Nanobody design against a GNAT family N-acetyltransferase

The target is a GNAT family N-acetyltransferase from Actinomycetota, and the sequence used may be one domain of the full protein. The site comprises the end of a helix, the loop that follows it, and neighbouring strands and loops. The binder is a nanobody of 116 residues. All structures and binding effects here are computed estimates that only experiment could confirm.

Target sequence: MDGAATRVSFRFATQDDVPAIVALVESAYRGDGSRIGWTTEADLLHGQRTDAAMVAESMSRPGLYVLLAFDGGEMVGSCELSDPSVAPQSPRGSGRAAYLGMFAVQPSLQGAGVGRAILEEAVRIARDEWGADALELTTIRQREDLIAWYERRGFTRTGEYRAFPYGDERYGKPQRDDLEQAVLSRPLR

Starting nanobody: EVQLVESGGGLVQAGGSLRLSCAASGSTVSDNNMGWYRQAPGKQRVVVASILSSGLTVYSNSVKGRFTISRDNAKNTVYLQMNSLKPEDTAVYYCWLKTLSLKVYWGQGTQVTVSS

Folding the sequences together gives this model.
């Protein structure tokens, strides 16, 4: 029995991490494996959300990073973060808001506090290292359980919605015709 | 220190062409990810095109098919060939370089103005 608390460590991804990132994101968001996780989109979407070329290109841009979380050398989670001081990517167009995307936790580890640890590290980076005024994200509006999870962590609904990108295979094949993306924001100061 | 110097901007009529150049010093263009952003008056700086160290090129939807990014390793220079220019392409174009250690460098920008 290990008497020490399990630690999650963090680093930014390099291009060598792309295959592992794709596998993690696909397991968290798609297919039967994703049904075990807290980010259960399998009932709303089928197919691939992210491919290797998309991840590689995103990480190549100024101000875009993939934050990786590790437990004992195993990649257990990730998210994409944008630095608004370099290249604003906020859905609302604010030049002072960081953006969080592609948030994924290994399905077998959901409920163990990994998601909260990743989110708080993202908040710390955005607030303390980038001086952002807010952290913003989008998520499928119909995922009310996930929105509530974000709300417990200081996010609020902005009242803005974006149409779901029907027909874009990077976002999967929607199983409903009423999907849209809610914009959430957490103030950082 | 890494420095990026853009050139090739100017005034051009719609339908015309320009070639932007980004000469790098202090780092090798083939070892890094590079590309172009642009900023139109009153708007945010947005992606135009990228060339990764692997040679993969990616374009925003608004320029795909009209613009081509390339590099010349002997001259340590990245190019943006812009064809079929439209007034909405009017912007300051910024070259950028992102090292594999994730450090970002920007050029000073070059103005492109497309008149109707």
């Amino acid at each position: 029995m290990d008497g020490a608390a399990t630690r999650v460590s963090f680093r930014f991804a390099t291009q060598d991490d792309v295959p592992a990132i794709v596998a993690l994101v696909e397991s968290a968001y798609r297919g039967d494996g994703s049904r075990i996780g807290w980010t259960t989109e399998a009932d709303l979407l089928h197919g691939q959300r992210t491919d290797a070329a998309m991840v590689a290109e995103s990480m190549s841009r100024p101000g875009l990073y993939v934050l990786l979380a590790f437990d004992g050398g195993e990649m257990v989670g990730s998210c994409e973060l944008s630095d608004p001081s370099v290249a604003p990517q906020s859905p609302r167009g604010s030049g002072r808001a960081a953006y969080l995307g592609m948030f994924a936790v290994q399905p077998s580890l959901q409920g163990a506090g990994v998601g909260r640890a990743i989110l708080e590290e993202a908040v710390r980076i955005a607030r303390d290292e980038w001086g952002a005024d807010a952290l913003e994200l989008t998520t499928i509006r119909q995922r009310e359980d996930l929105i509530a999870w974000y709300e417990r962590r200081g996010f609020t609904r902005t009242g803005e919605y974006r149409a779901f990108p029907y027909g874009d295979e990077r976002y999967g094949k929607p199983q409903r015709d009423d999907l849209e993306q809610a914009v959430l924001s957490r103030p950082l100061r | 220190e890494v420095q990026l110097v853009e050139s090739g901007g100017g005034l051009v009529q719609a339908g015309g062409s320009l070639r932007l150049s980004c000469a790098a010093s202090g780092s090798t263009v083939s070892d890094n990810n590079m590309g172009w952003y642009r900023q139109a008056p009153g708007k945010q700086r947005v992606v135009v095109a990228s060339i990764l160290s692997s040679g993969l090129t990616v374009y925003s939807n608004s320029v795909k098919g009209r613009f081509t990014i390339s590099r010349d390793n002997a001259k340590n220079t990245v190019y943006l060939q812009m064809n079929s220019l439209k007034p909405e392409d009017t912007a300051v174009y910024y070259c950028w370089l992102k090292t594999l250690s994730l450090k970002v460098y920007w050029g000073q920008g070059t103005q492109v103005t497309v008149s109707s």

Numbering runs sequentially along each chain and follows no antibody scheme. In the starting model, CDR1 and CDR2 face the target helix: binder Asn33 and Leu52 meet target Ser60, and binder Val58 meets target Glu57. In CDR3, Trp96, Lys98 and Val104 gather around the target stretch from Met59 to Leu64, while Leu102 rests against target Phe12 and Tyr65. Framework residues Tyr37, Gln44 and Trp106 extend the interface across target Pro62, Val86 and Pro88. Each mutant is made from the best design so far and compared with it.

Mutant 1. As a result of L52P and V104R, much of the predicted affinity toward the target is lost. Before the edits, Leu52 in CDR2 lies against target Ala56 and Ser60, and Val104 in CDR3 against target Pro62. The mutant cannot be placed reliably on the target. Proline may distort CDR2, and a long, charged arginine may fit poorly beside Pro62, but the two effects cannot be separated. The starting design stays.

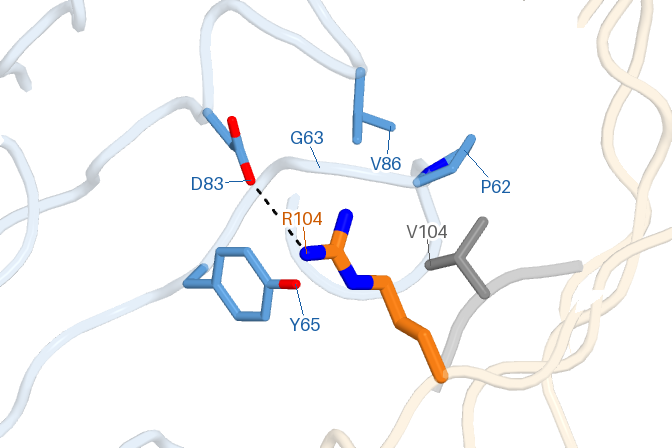
V104R near target Pro62, Gly63, Tyr65, Asp83 and Val86, with the old side chain gray, the new one orange and target residues blue. In every panel, a dashed line is a polar contact in that particular model; a bond that most other predictions lack is treated as absent in the text.

Mutant 2. According to the prediction, V58D and L102W make the binder far worse at holding the target. Val58 in CDR2 originally touches target Glu57, and Leu102 touches target Phe12 and Tyr65; afterwards the model finds no dependable binding arrangement. Aspartate could be repelled by Glu57, or tryptophan could be too bulky for its aromatic neighbours. Neither edit is tested alone, and neither is kept.

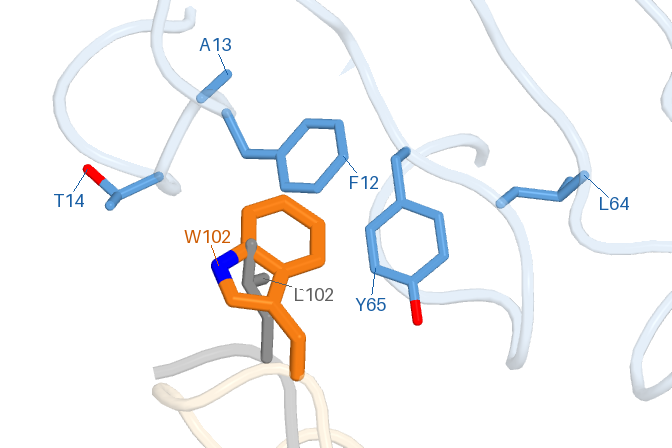
L102W with target Phe12, Ala13, Thr14, Leu64 and Tyr65.

Mutant 3. Predicted binding after L100P is stronger. This CDR3 position only grazes target Thr14, whether it holds leucine or proline, so the contacts do not explain the gain. Proline restricts the backbone and may help hold the loop in a useful shape. L100P is carried forward in the best design so far.

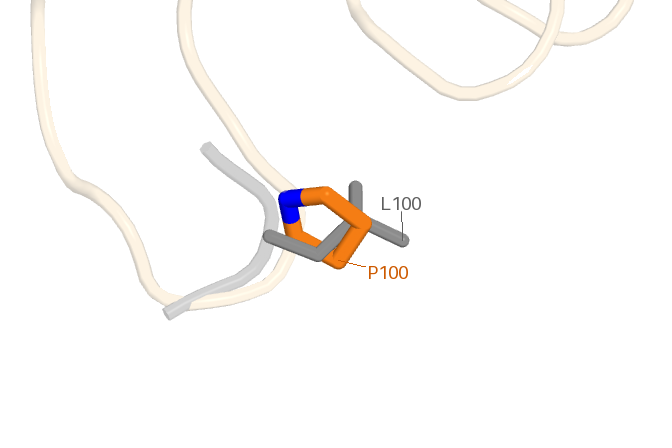
L100P, with no target residue close enough to be drawn.

Mutant 4. The L56E and L102N variant shows reduced binding in the model. Leu56 in CDR2 touches target Ala53, whereas glutamate there makes no lasting contact. Asn102 keeps the contact with target Tyr65 and forms a hydrogen bond to the backbone of target Ala13, but loses target Phe12. The new bond apparently fails to make up for the nonpolar contacts surrendered, although the cost cannot be assigned to either edit. Both are dropped.

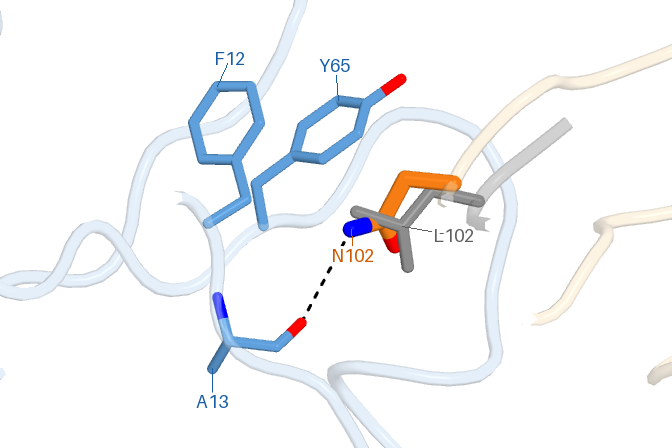
L102N with target Phe12, Ala13 and Tyr65.

Mutant 5. As a result of S50G, predicted affinity is lost. In the best design so far, Ser50 in CDR2 forms a hydrogen bond with target Glu57. Glycine has no hydroxyl to offer and makes no persistent contact. The missing bond is the simplest explanation, though added backbone flexibility may contribute. Serine stays.

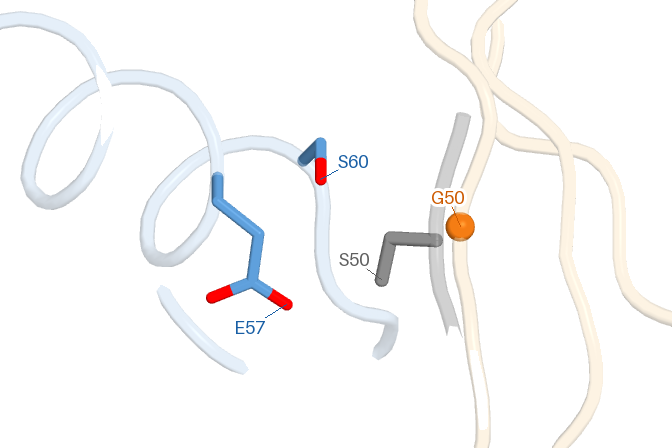
S50G with target Glu57 and Ser60.

Mutant 6. According to the prediction, L102R makes the binder worse at holding the target. Arginine still lies against target Phe12 and Tyr65, and binder Val104 even gains a contact with target Val86, so lost contacts do not account for the result. A charged group may be costly to hold against this aromatic patch. The edit is not kept.

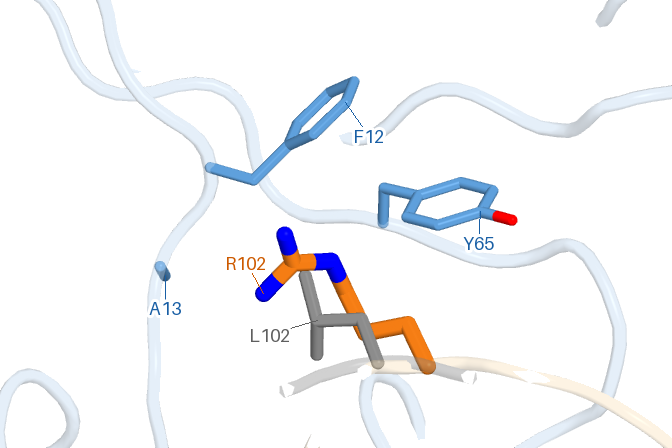
L102R with target Phe12, Ala13 and Tyr65.

Mutant 7. Modelled binding after W96I is far weaker. Trp96, at the base of CDR3, covers target Ser60 and Pro62; with isoleucine, no credible complex emerges. Both side chains are hydrophobic, which suggests that the size and flat face of the indole matter, whether for covering the target or for supporting CDR3. Tryptophan stays.

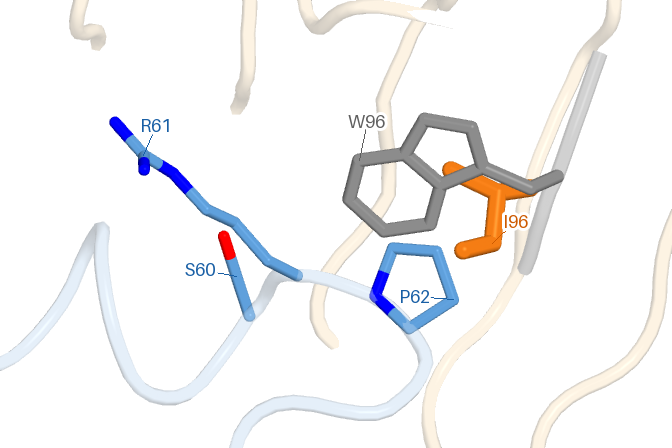
W96I with target Ser60, Arg61 and Pro62.

Mutant 8. The L102P variant shows greatly reduced binding in the prediction. Leucine reaches target Phe12 and Tyr65, while the proline mutant has no trustworthy placement at all. Proline has a shorter reach, lacks a backbone NH and constrains the loop, any of which could be the problem. Its benefit at position 100 does not carry over to this position, and the edit is discarded.

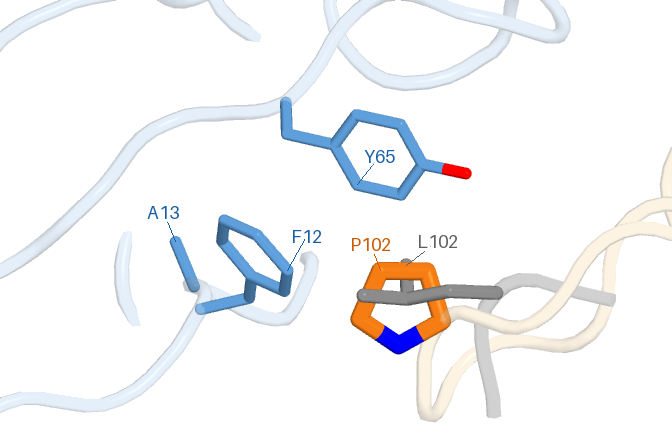
L102P with target Phe12, Ala13 and Tyr65.

Mutant 9. As a result of K98R, predicted affinity is gained. Lys98 in CDR3 donates hydrogen bonds to the backbone of target Met59, Arg61 and Leu64, and touches target Ser60. Arginine keeps those bonds and lies against target Arg61 and Pro62 instead. Its broad guanidinium group probably suits this cluster of backbone carbonyls better than lysine's single amino group. The nanobody also resettles. Binder Asn33 trades its simple contact with target Ser60 for a hydrogen bond to that residue's backbone, and binder Tyr37 gains contact with target Arg61 and a bond to the backbone of target Pro62. Meanwhile, binder Leu52 and Val58 draw away from target Ala56 and Glu57. K98R joins L100P in the best design so far.

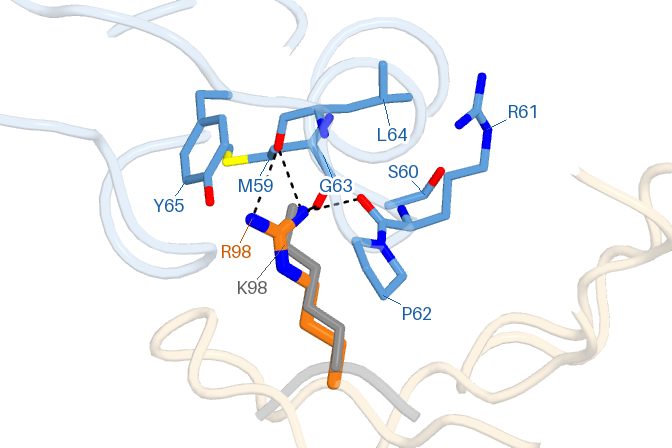
K98R with the target stretch from Met59 to Tyr65.

Mutant 10. According to the prediction, T99D makes the binder worse at holding the target. Neither threonine nor aspartate at this CDR3 position keeps in contact with the target, yet the nanobody moves. Binder Asn33 and Tyr37 lose the backbone hydrogen bonds they had just gained, and Tyr37 leaves target Arg61. Binder Asn33, Leu52 and Leu56 regain contacts with target Ser60, Ala56 and Ala53, respectively. The effect seems indirect, perhaps through the shape of CDR3 next to Arg98. Threonine stays.

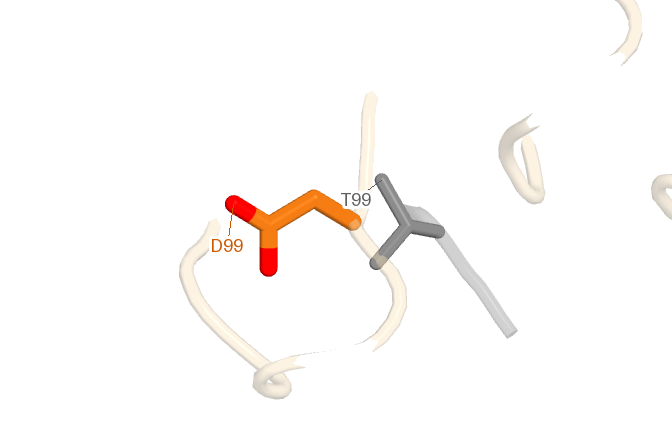
T99D, with no target residue near enough to be drawn.

Mutant 11. Computed binding after L102I and V104A is stronger. In the best design so far, Leu102 now lies against target Met59, whereas isoleucine meets target Tyr65. Alanine at 104 keeps valine's contact with target Pro62, and elsewhere binder Val46 loses touch with target Pro88. A branched nonpolar side chain at 102 and a smaller one at 104 may let CDR3 sit more snugly, but neither edit can take the credit alone. Both are carried forward.

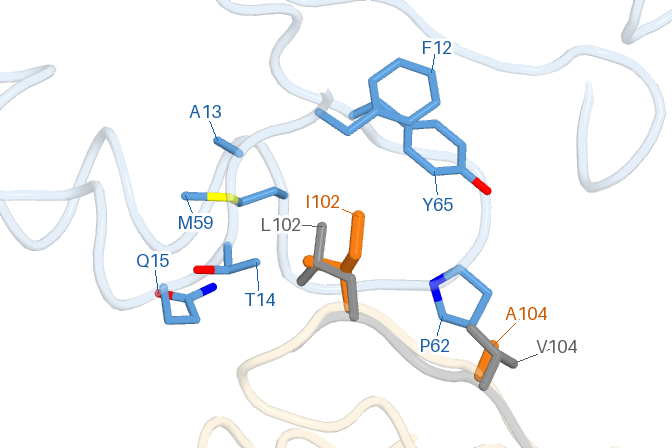
L102I and V104A with target Phe12, Ala13, Thr14, Gln15, Met59, Pro62 and Tyr65.

Mutant 12. The I102D variant shows sharply reduced binding in the model. Aspartate still touches target Tyr65, but the nanobody changes position. Binder Ser50 and Leu52 gain contacts with target Glu57 and Ala56, including a hydrogen bond from Ser50, while binder Asn33 loses its hydrogen bond to target Ser60 and binder Tyr37 loses its bonds to target Arg61 and Pro62. As with arginine, a charge at 102 appears ill suited to the aromatic surface. Isoleucine stays.

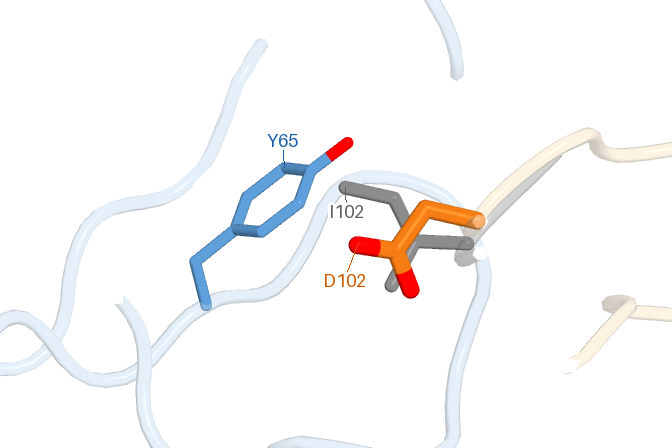
I102D beside target Tyr65, with the old binder laid onto the new pose.

Mutant 13. As a result of L52N and P100T, a large part of the predicted affinity is lost. In the best design so far, Leu52 touches target Ser60, and Pro100 now lies against target Gln15, with a hydrogen bond between their backbones. The model gives the mutant no reliable position. Threonine may loosen CDR3, or asparagine may be a poor substitute for leucine's nonpolar surface; the pairing leaves this open. Neither edit is kept.

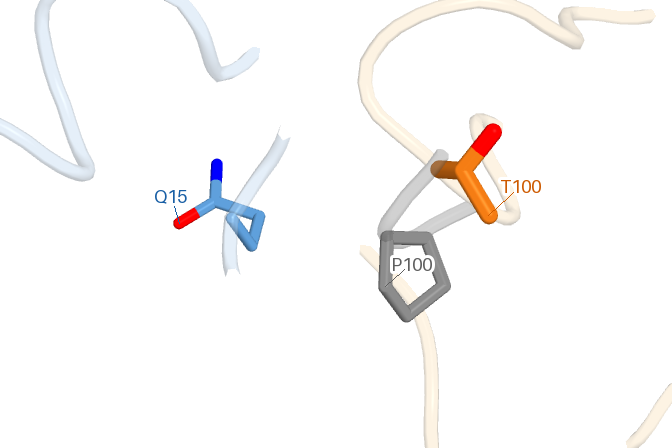
P100T beside target Gln15, with the variant laid onto the earlier design's pose.

Mutant 14. According to the prediction, N33L makes the binder far worse at holding the target. Asn33 in CDR1 sits against target Ser60 and forms a hydrogen bond to its backbone. With leucine, no convincing complex is found. Leucine is similar in size but its side chain cannot form hydrogen bonds, which suggests that the amide matters here. Asparagine stays.

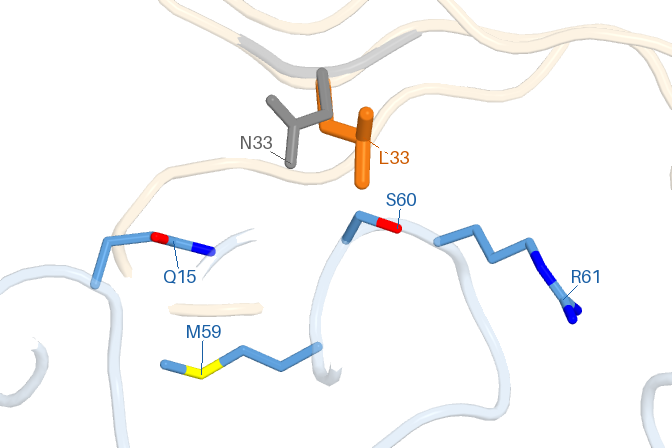
N33L with target Gln15, Met59, Ser60 and Arg61, the variant laid onto the earlier design's pose.

Mutant 15. Predicted binding after N33R and S50R is far weaker. The edits replace Asn33, with its bond to target Ser60, and Ser50, which by now only brushes target Arg61. The mutant's placement is too uncertain to read contacts from. Long cationic side chains may crowd the end of the helix or repel Arg61, and either edit could be responsible. Both are discarded.

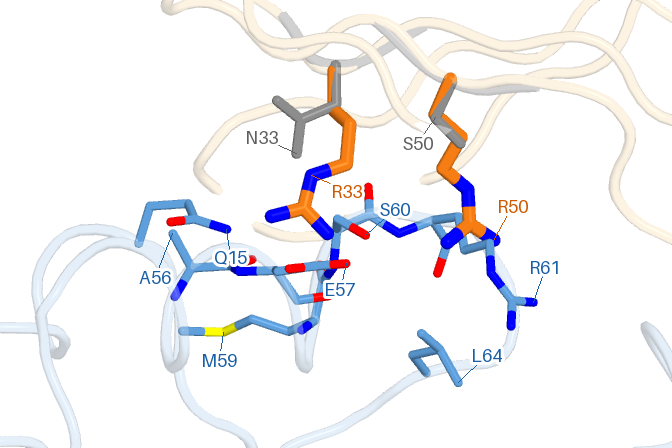
N33R and S50R with target Ala56, Glu57, Met59, Ser60 and Arg61, the variant laid onto the earlier design's pose.

Mutant 16. The T99D and I102P variant shows reduced binding in the prediction. Position 99 again stays clear of the target. Proline at 102 gives up isoleucine's contact with target Tyr65 and only skims target Ala13, while binder Tyr37 loses target Ala87. Each substitution was unfavorable alone in an earlier background, so both may contribute. The contacts do not explain why the loss is milder than with L102P. The best design so far is unchanged.

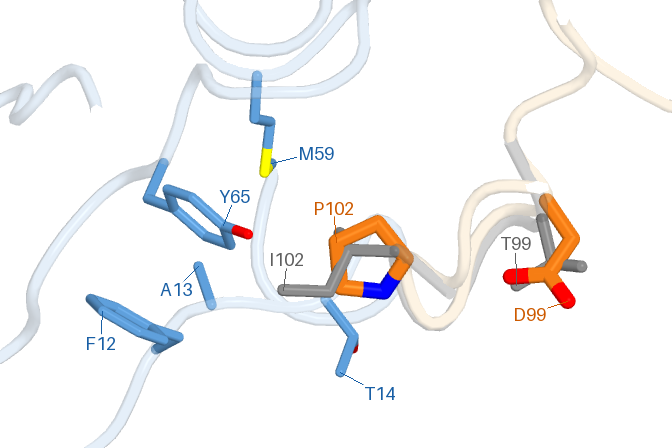
I102P and T99D with target Phe12, Ala13, Thr14, Met59 and Tyr65.

Mutant 17. As a result of V58E, predicted affinity is neither clearly gained nor lost. Val58 in CDR2 makes only a glancing contact with target Glu57. Glutamate brings a like charge close to that residue, while binder Leu56 gains a contact with it. The position is probably exposed enough for water to soften the repulsion, or the new contact may offset it. The edit is not carried forward.

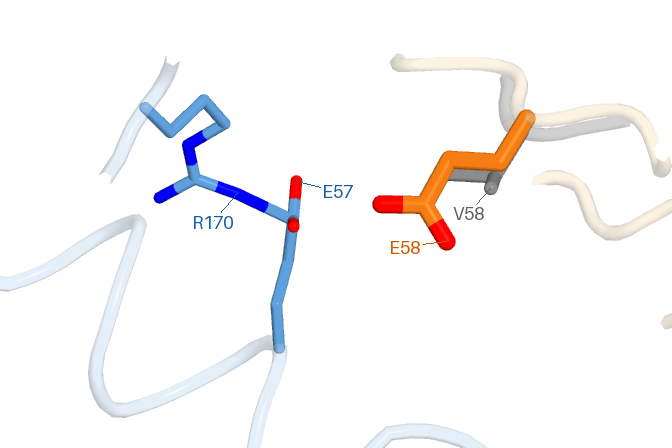
V58E with target Glu57 and Arg170.

The overall best is mutant 11, which differs from the start by K98R, L100P, L102I and V104A, all in CDR3. It is predicted to bind far better than the starting nanobody, and its interface is modelled with confidence.

Final nanobody: EVQLVESGGGLVQAGGSLRLSCAASGSTVSDNNMGWYRQAPGKQRVVVASILSSGLTVYSNSVKGRFTISRDNAKNTVYLQMNSLKPEDTAVYYCWLRTPSIKAYWGQGTQVTVSS

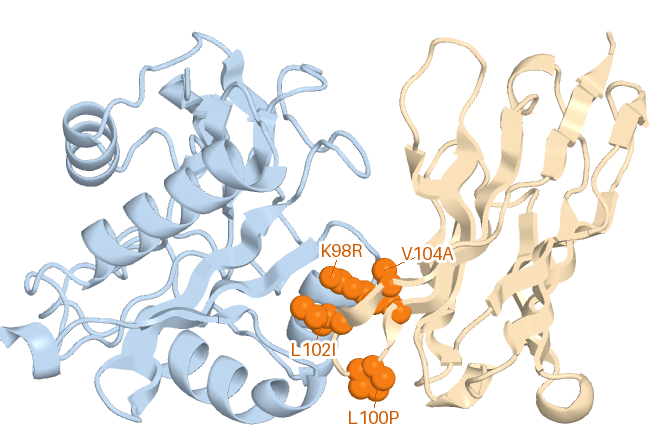
The whole final complex, with the target pale blue, the binder pale orange and the side chains that differ from the start as orange spheres.

The predictions favor a binder that satisfies the target backbone from Met59 to Leu64 and encloses target Pro62. Arginine at binder position 98 bonds to the backbone of target Met59, Arg61 and Leu64, and asparagine at 33 to that of Ser60. Tyrosine at 37 bonds to target Arg61 and the Pro62 backbone while also reaching Val86 and Ala87. Around Pro62, the large aromatic Trp96 is favored, accompanied by Trp106 and a small nonpolar residue at 104. Binder Leu52 touches target Ser60, Val47 touches Arg61, and Gln44 reaches Pro88 and Gly95. The framework contacts are seen in the model but are not tested by any edit.

In the rest of CDR3, the predictions favor proline at 100, beside target Gln15, and a medium-sized aliphatic residue at 102, against target Tyr65. They argue against charge or proline at 102, aspartate at 99, isoleucine at 96, leucine at 33 and, at least in the earlier arrangement, glycine at 50. Proline or asparagine at 52 and arginine at 33, 50 or 104 are suspect, but appear only in paired edits. Position 58 tolerates glutamate without benefit. Added contacts between CDR2 and the target helix appear to be a poor trade when they cost the hydrogen bonds made by Asn33 and Tyr37.